Reading antibody substitutions against Prophage PSSB64-02

The target is Prophage PSSB64-02, from Pseudomonas: MTLHQATIDEARDCARLFRLGRDIEGALKMVELIDRSMPLLGEMSAVDQAKGAQVLGEILACQERQDWIGLADWLEVEFVELF

The starting antibody Fv, with heavy (HC) and light (LC) chains each numbered sequentially: VH: EVQLVESGGGLVQPGGSLRLSCAASGFTFSNITMNWVRQAPGKGLEWVGEINDKLFDYTTHYAESVKGRFTISRDDSKNSLYLQMNSLKTEDTAVYYCARDPYEFDGFNPTYEEEMPWGQGTTVTVSS VL: DIVMTQTPLSLSVTPGQPASISCKSSQSFDGPEVSMEFNWVLQKPGQSPQRLIYEVSKRASGVPDRFSGSGSGTDFTLKISRVEAEDVGVYYCMQFLYGLTFGQGTKLEIK

Co-folded model of the target and the binder:
Amino acid sequence: MTLHQATIDEARDCARLFRLGRDIEGALKMVELIDRSMPLLGEMSAVDQAKGAQVLGEILACQERQDWIGLADWLEVEFVELF
Amino acid sequence: EVQLVESGGGLVQPGGSLRLSCAASGFTFSNITMNWVRQAPGKGLEWVGEINDKLFDYTTHYAESVKGRFTISRDDSKNSLYLQMNSLKTEDTAVYYCARDPYEFDGFNPTYEEEMPWGQGTTVTVSS
Amino acid sequence: DIVMTQTPLSLSVTPGQPASISCKSSQSFDGPEVSMEFNWVLQKPGQSPQRLIYEVSKRASGVPDRFSGSGSGTDFTLKISRVEAEDVGVYYCMQFLYGLTFGQGTKLEIK
Repeated sequence: MTLHQATIDEARDCARLFRLGRDIEGALKMVELIDRSMPLLGEMSAVDQAKGAQVLGEILACQERQDWIGLADWLEVEFVELF
Repeated sequence: EVQLVESGGGLVQPGGSLRLSCAASGFTFSNITMNWVRQAPGKGLEWVGEINDKLFDYTTHYAESVKGRFTISRDDSKNSLYLQMNSLKTEDTAVYYCARDPYEFDGFNPTYEEEMPWGQGTTVTVSS
Repeated sequence: DIVMTQTPLSLSVTPGQPASISCKSSQSFDGPEVSMEFNWVLQKPGQSPQRLIYEVSKRASGVPDRFSGSGSGTDFTLKISRVEAEDVGVYYCMQFLYGLTFGQGTKLEIK
């Protein structure tokens, strides 16, 4: 299993937590996911880094306004597309 | 006003070492990936390597021709970029430029810079 | 590794005449995001390089409208509709992936 596939799997697991209403667990898992993702994005092109930063910014905006379903959608679609 | 000033060039024998510096001003240095580019006499531009900004954990990438011999580092508190060159060869003779990436990352908010000025360069001559 | 191949490598032009420079990439760039890293750089005699065109076709600040860029996939073109004396120098195509990758350069001279 590649680091990219593991990151995709973790993102999907994190999104499942948010869809189940387990938002505290989801948020804690998401912090770890983001921390591990930044070096992977650093290995990518400047365009992909910019795209990744935008996706992460939208995810954090969802968390700030407590849009847990929107957050799960971003993780399952846009975030996994980065990898 | 964006400025990049390279320094530290000089004459060195093959197998020797040299450290180049780049002083940056006019932008938020810590938010930007920085590059080294070189130009051998009468030749075209050749990318040497890069060092990412803080957001991407300062990861580095190098051209194959310099891997294992050159090391890029930065000191964000001094707005400075460095190139440590070891095991120098005559083919490393060039003018060395520092250059910023087009993307600036203010947190997770990327912006694209339309103007990417270059410095004047610093000359490295590797000769017996 | 991406290789950028420019043609021609040297160009001699009568003032007021058009010029065209081609750049081919060893890898296809599919989609707008990859194409956005495609640039043209001009190095005038005795000066440092300066970006001329960014994002394939957008002119950098202060660049006259006689310069235009176009292309997609593997093929990109820089055109000068009317060459002037101040346009002399070496033109490089450039892309930005895991670094700045350059073509060999095209030297433009005035006849």

All structures and outcomes here are computed predictions, untested by experiment.

Problem 1. HC Asn52 hydrogen-bonds to the backbone of target Gly42, and HC Tyr103 rests against target Ala46 and Ala50. What follows from changing asparagine 52 to phenylalanine and tyrosine 103 to alanine?

Solution. The pair is predicted to impair binding relative to the start, which remains our reference, the best design so far. The variant cannot be placed reliably. Losing either the hydrogen bond or the ring's packing could be responsible.

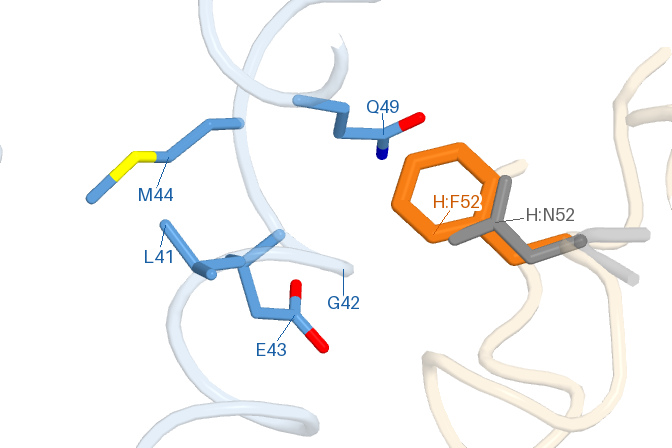
HC asparagine 52 (gray) to phenylalanine (orange), overlaid on the reference pose near target Gly42 and Glu43 (blue). Throughout, dashed lines are the polar contacts of just the one model drawn; the text goes by what most predictions agree on, which may be fewer bonds.

Problem 2. HC Leu55 touches target Met38, while HC Phe108 contacts target Met38, Ala53, Leu56 and Leu60. What about leucine 55 to tryptophan with phenylalanine 108 to methionine?

Solution. The predicted loss is large, with no dependable binding geometry. Tryptophan may crowd Met38, or flexible methionine may cover this hydrophobic patch less well than a ring.

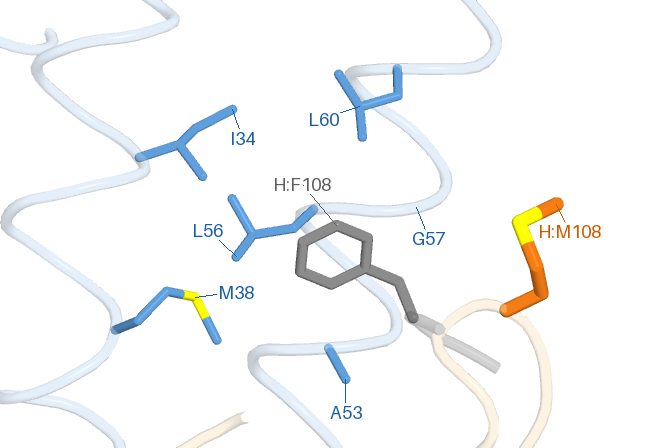
HC phenylalanine 108 to methionine, overlaid near target Met38, Ala53, Leu56 and Leu60.

Problem 3. HC Phe56 lies against target Met38, Leu41, Gly42 and Gln49, sharing Met38 with HC Phe108. How do phenylalanine 56 to proline and phenylalanine 108 to leucine fare?

Solution. They are predicted to destabilize the complex severely, leaving its arrangement uncertain. The smaller side chains probably cannot fill the space two rings occupied.

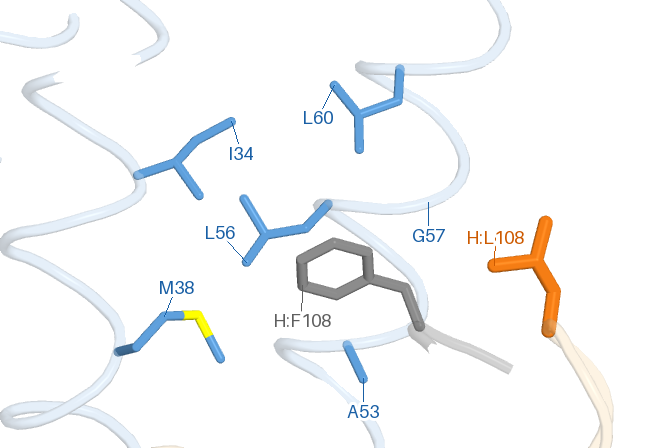
HC phenylalanine 108 to leucine, overlaid near target Met38, Leu56 and Leu60.

Problem 4. LC Tyr98 touches target Glu43 and Met44 and hydrogen-bonds to the Glu43 backbone, as HC Asn52 does to that of target Gly42. What if LC tyrosine 98 to leucine accompanies HC asparagine 52 to phenylalanine?

Solution. A large predicted loss follows, without a trustworthy structure. Neither new side chain can form a hydrogen bond, and phenylalanine may be too bulky at HC 52.

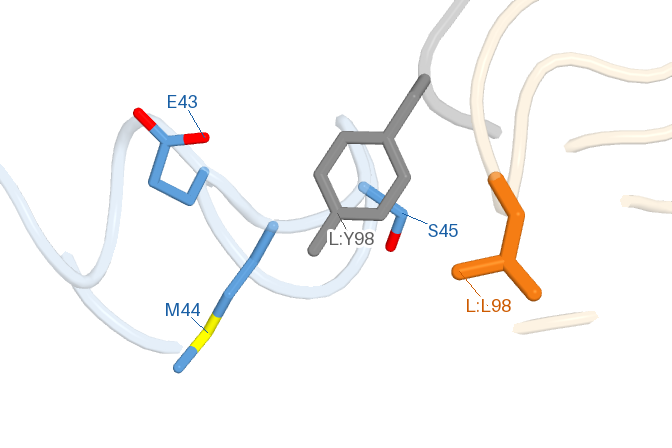
LC tyrosine 98 to leucine, overlaid near target Glu43, Met44 and Ser45.

Problem 5. HC Asp57 only grazes target Pro39. What does aspartate 57 to serine do?

Solution. Predicted binding is essentially unchanged, so the reference stays. Serine settles against Pro39 while LC Tyr98 stops packing against target Glu43, perhaps an even trade.

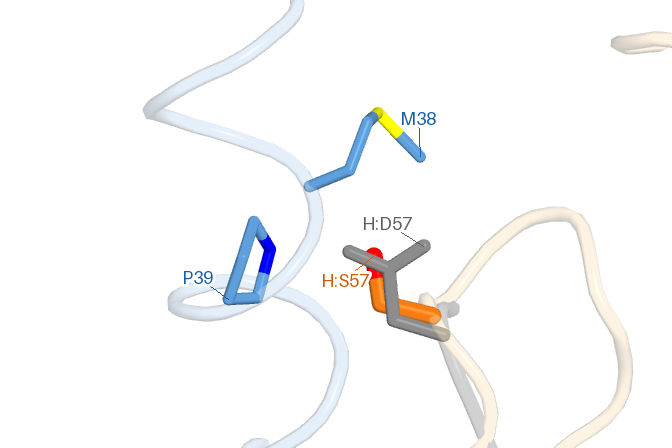
HC aspartate 57 to serine, beside target Met38 and Pro39.

Problem 6. HC Thr59 brushes target Gly42 and Glu43, and LC Glu37 contacts target Val47. What comes of threonine 59 to glutamine with glutamate 37 to histidine?

Solution. They are predicted to impair binding greatly, and the new contacts are uncertain. The longer glutamine or the rigid histidine ring may fit poorly.

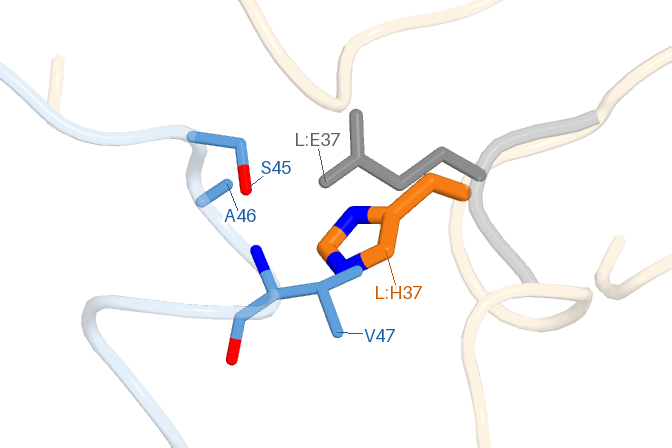
LC glutamate 37 to histidine, overlaid near target Ser45, Ala46 and Val47.

Problem 7. HC Asp53, in CDR-H2, makes no consistent target contact. What happens with aspartate 53 to proline?

Solution. The predicted gain is large, and this variant becomes the reference. Contacts do not explain it: proline also lacks a steady partner, and LC Tyr98 loses its packing against target Glu43. Proline may stiffen the loop carrying HC Asn52, Leu55 and Phe56.

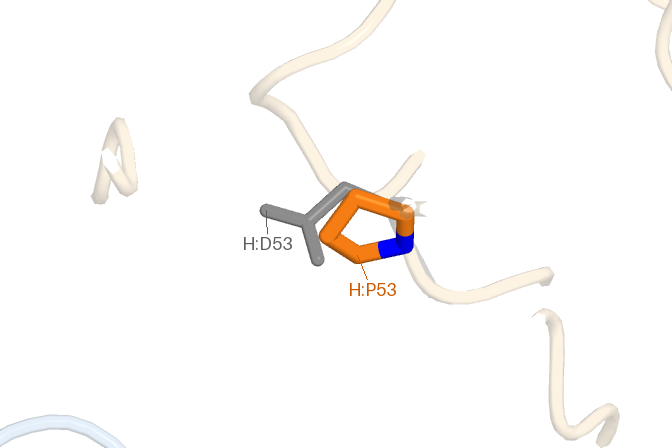
HC aspartate 53 to proline, with no target residue close enough to draw.

Problem 8. HC Pro110 sits against target Ala50, Ala53 and Gln54, and HC Leu55 against target Met38. How do leucine 55 to tyrosine and proline 110 to glutamate fare?

Solution. The pair is predicted to destabilize the complex greatly, and no reliable placement emerges. As in round 2, a large ring may not fit at HC 55, though neither round isolates that substitution.

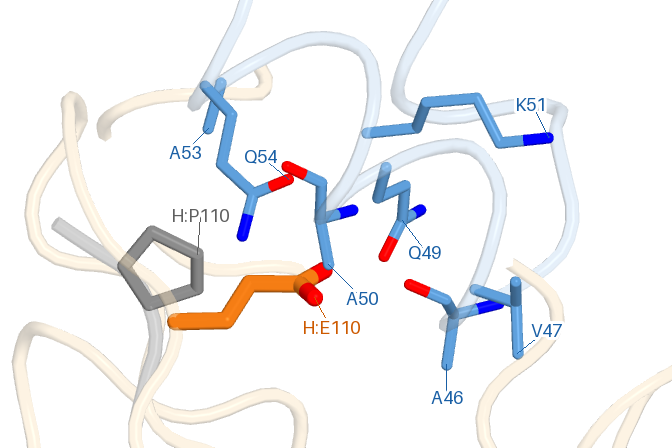
HC proline 110 to glutamate, overlaid near target Ala50, Ala53 and Gln54.

Problem 9. HC Ile32, in CDR-H1, has no lasting target contact, while HC Asp57 now rests on target Pro39. What about isoleucine 32 to tyrosine with aspartate 57 to serine?

Solution. Together they are predicted to improve binding, and both carry forward. Ser57 keeps the Pro39 contact, and Tyr32 gains no steady partner. HC Thr59 shifts from Pro39 to target Gly42, hydrogen-bonding to its backbone, and LC Phe96 meets target Ala46. The benefit may come indirectly, through how the loops settle.

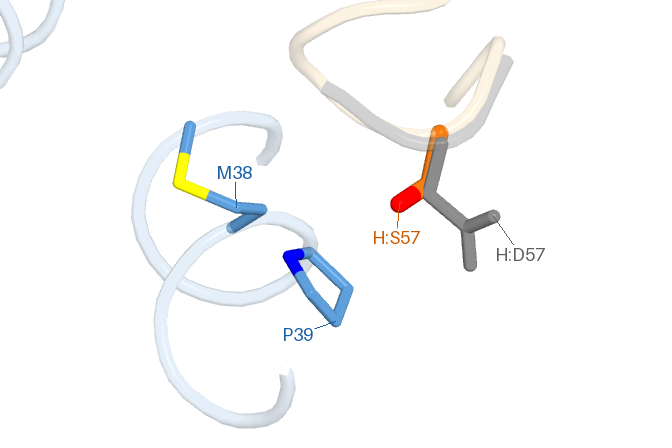
HC aspartate 57 to serine, with target Met38 and Pro39.

Problem 10. HC Tyr103 covers target Ala46 and Ala50, and LC Phe96 also touches Ala46. What follows from tyrosine 103 to tryptophan and phenylalanine 96 to asparagine?

Solution. This is a predicted gain, and both enter the reference. Trp103 keeps only Ala50, Asn96 skims Ala46, and HC Thr59 regains target Pro39. These contacts offer no clear explanation, though a larger ring paired with a smaller side chain may fit better.

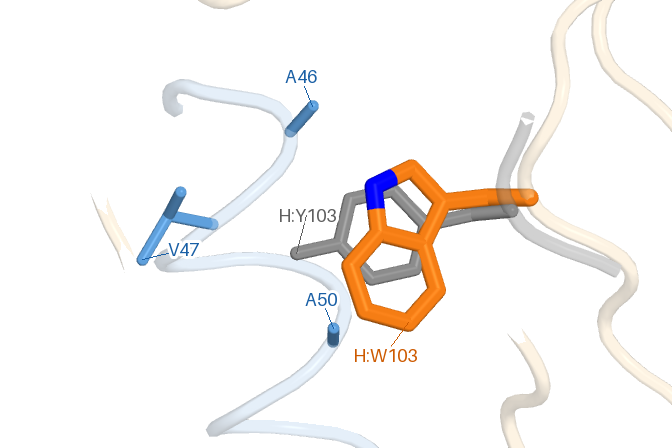
HC tyrosine 103 to tryptophan, beside target Ala46, Val47 and Ala50.

Problem 11. HC Ser57 touches target Pro39, and HC Pro110 meets target Ala50, Ala53 and Gln54. What do serine 57 to valine and proline 110 to glutamate do?

Solution. Predicted stability hardly moves, and neither is kept. Valine adds target Met38, while glutamate gives up Ala53 but hydrogen-bonds to the Gln54 backbone. Packing lost at HC Thr59, HC His61 and LC Tyr98 may offset the additions.

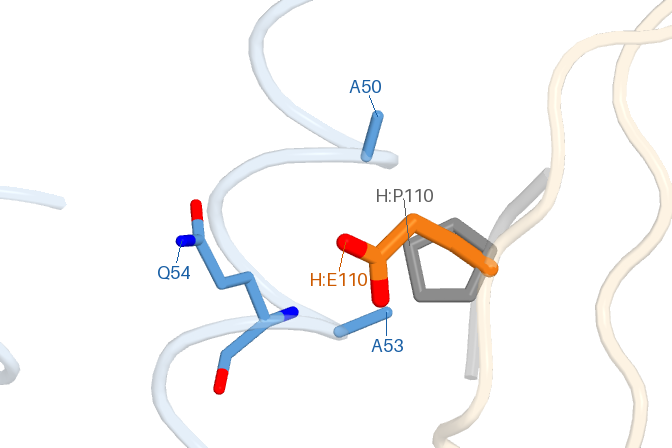
HC proline 110 to glutamate, beside target Ala50, Ala53 and Gln54.

Problem 12. HC Leu55 and Phe56 share target Met38, with the ring also reaching Leu41, Gly42 and Gln49. What about leucine 55 to valine with phenylalanine 56 to histidine?

Solution. A steep loss is predicted, with the interface unresolved. Shorter valine and more polar histidine probably cover this largely nonpolar surface poorly.

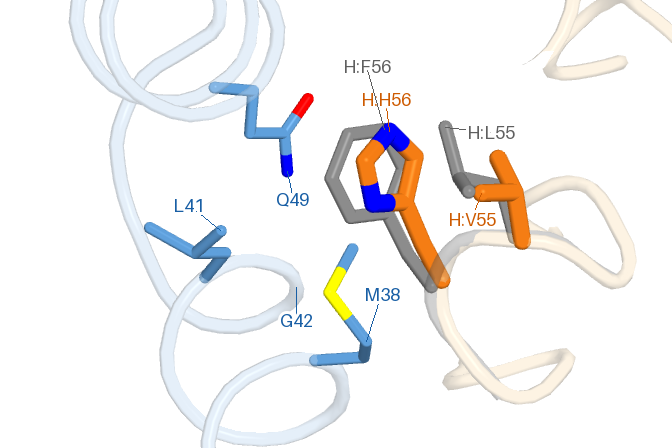
HC leucine 55 to valine and phenylalanine 56 to histidine, overlaid near target Met38 and Leu41.

Problem 13. HC Phe56 spans target Met38, Leu41, Gly42 and Gln49. What does phenylalanine 56 to threonine do alone?

Solution. This one substitution is predicted to impair binding severely. No credible pose remains, suggesting that the ring is an anchor that small, polar threonine cannot replace.

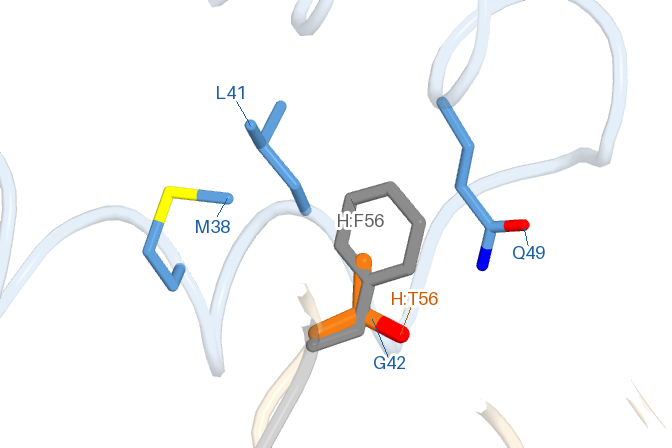
HC phenylalanine 56 to threonine, overlaid near target Met38, Leu41, Gly42 and Gln49.

Problem 14. LC Tyr98 now lies against target Met44 and Ser45. How does tyrosine 98 to phenylalanine fare?

Solution. The prediction is about level, so tyrosine stays. Phenylalanine makes the same contacts, implying that the hydroxyl contributes little here.

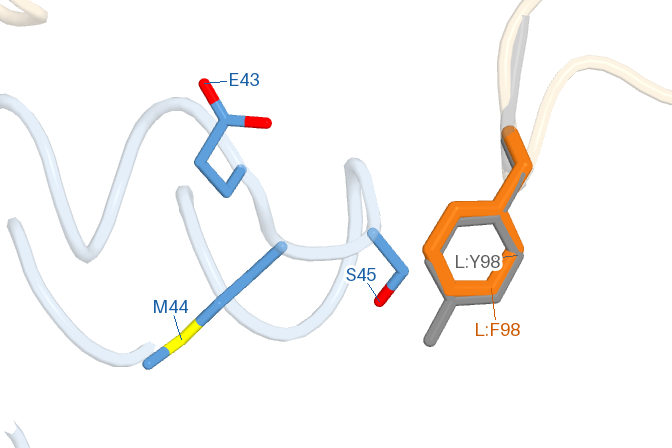
LC tyrosine 98 to phenylalanine, beside target Glu43, Met44 and Ser45.

Problem 15. HC Leu55 and Phe56 both lean on the patch around target Met38. What comes of leucine 55 to glycine with phenylalanine 56 to leucine?

Solution. They are predicted to destabilize the complex sharply, and contacts cannot be assigned. Glycine removes a side chain and may loosen the loop, while leucine may lack the ring's reach.

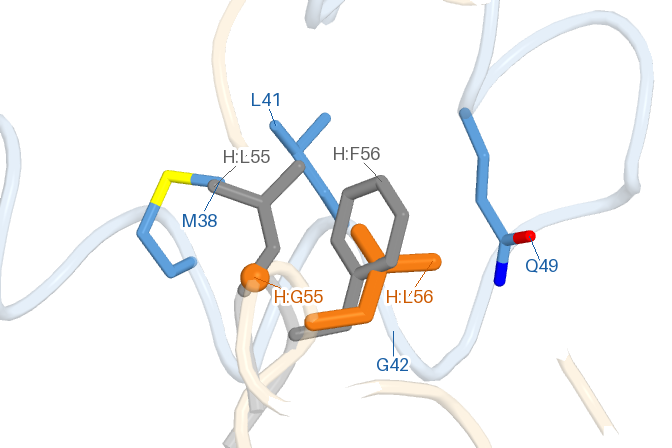
HC leucine 55 to glycine and phenylalanine 56 to leucine, overlaid near target Met38 and Gln49.

Problem 16. LC Val34 scarcely reaches target Val47, and LC Tyr98 contacts target Met44 and Ser45. What about valine 34 to isoleucine with tyrosine 98 to lysine?

Solution. No clear gain or loss is predicted, and the reference holds. Isoleucine stays marginal, while lysine trades the ring's packing for a possibly compensating hydrogen bond to the backbone of target Glu43.

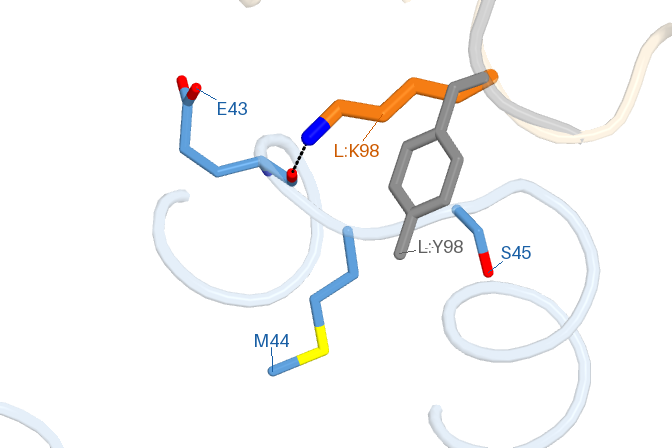
LC tyrosine 98 to lysine, beside target Glu43, Met44 and Ser45.

The best design comes from round 10 and shows a large predicted gain over the start. It carries HC Tyr32, Pro53, Ser57 and Trp103, with LC Asn96: VH: EVQLVESGGGLVQPGGSLRLSCAASGFTFSNYTMNWVRQAPGKGLEWVGEINPKLFSYTTHYAESVKGRFTISRDDSKNSLYLQMNSLKTEDTAVYYCARDPWEFDGFNPTYEEEMPWGQGTTVTVSS VL: DIVMTQTPLSLSVTPGQPASISCKSSQSFDGPEVSMEFNWVLQKPGQSPQRLIYEVSKRASGVPDRFSGSGSGTDFTLKISRVEAEDVGVYYCMQNLYGLTFGQGTKLEIK

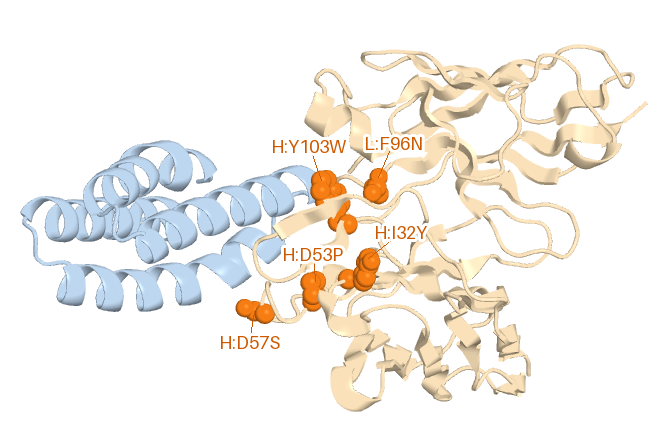
The final complex, with the target pale blue, the binder pale orange and substituted side chains as orange spheres.

Against this target, the predictions favor hydrophobic cover for the helices: HC Leu55 and Phe56 around target Met38, HC Phe108 reaching target Leu56 and Leu60, and HC Trp103, Phe105 and Pro110 around target Ala50. The evidence is clearest for phenylalanine at HC 56. Hydrogen bonds complete the modelled interface, from HC Asn52 to the target's Gly42 backbone, from HC His61 to target Glu43, and between the backbones of LC Leu97 and target Ala46.

The predictions also favor proline at HC 53, despite its lack of steady contact, and tolerate some variety at HC 57, HC 110 and LC 98. They argue against smaller or polar residues at HC 56. More tentatively, since these came only in pairs, they disfavor aromatic rings at HC 52 or 55, removing the ring at HC 108, and combining HC Gln59 with LC His37.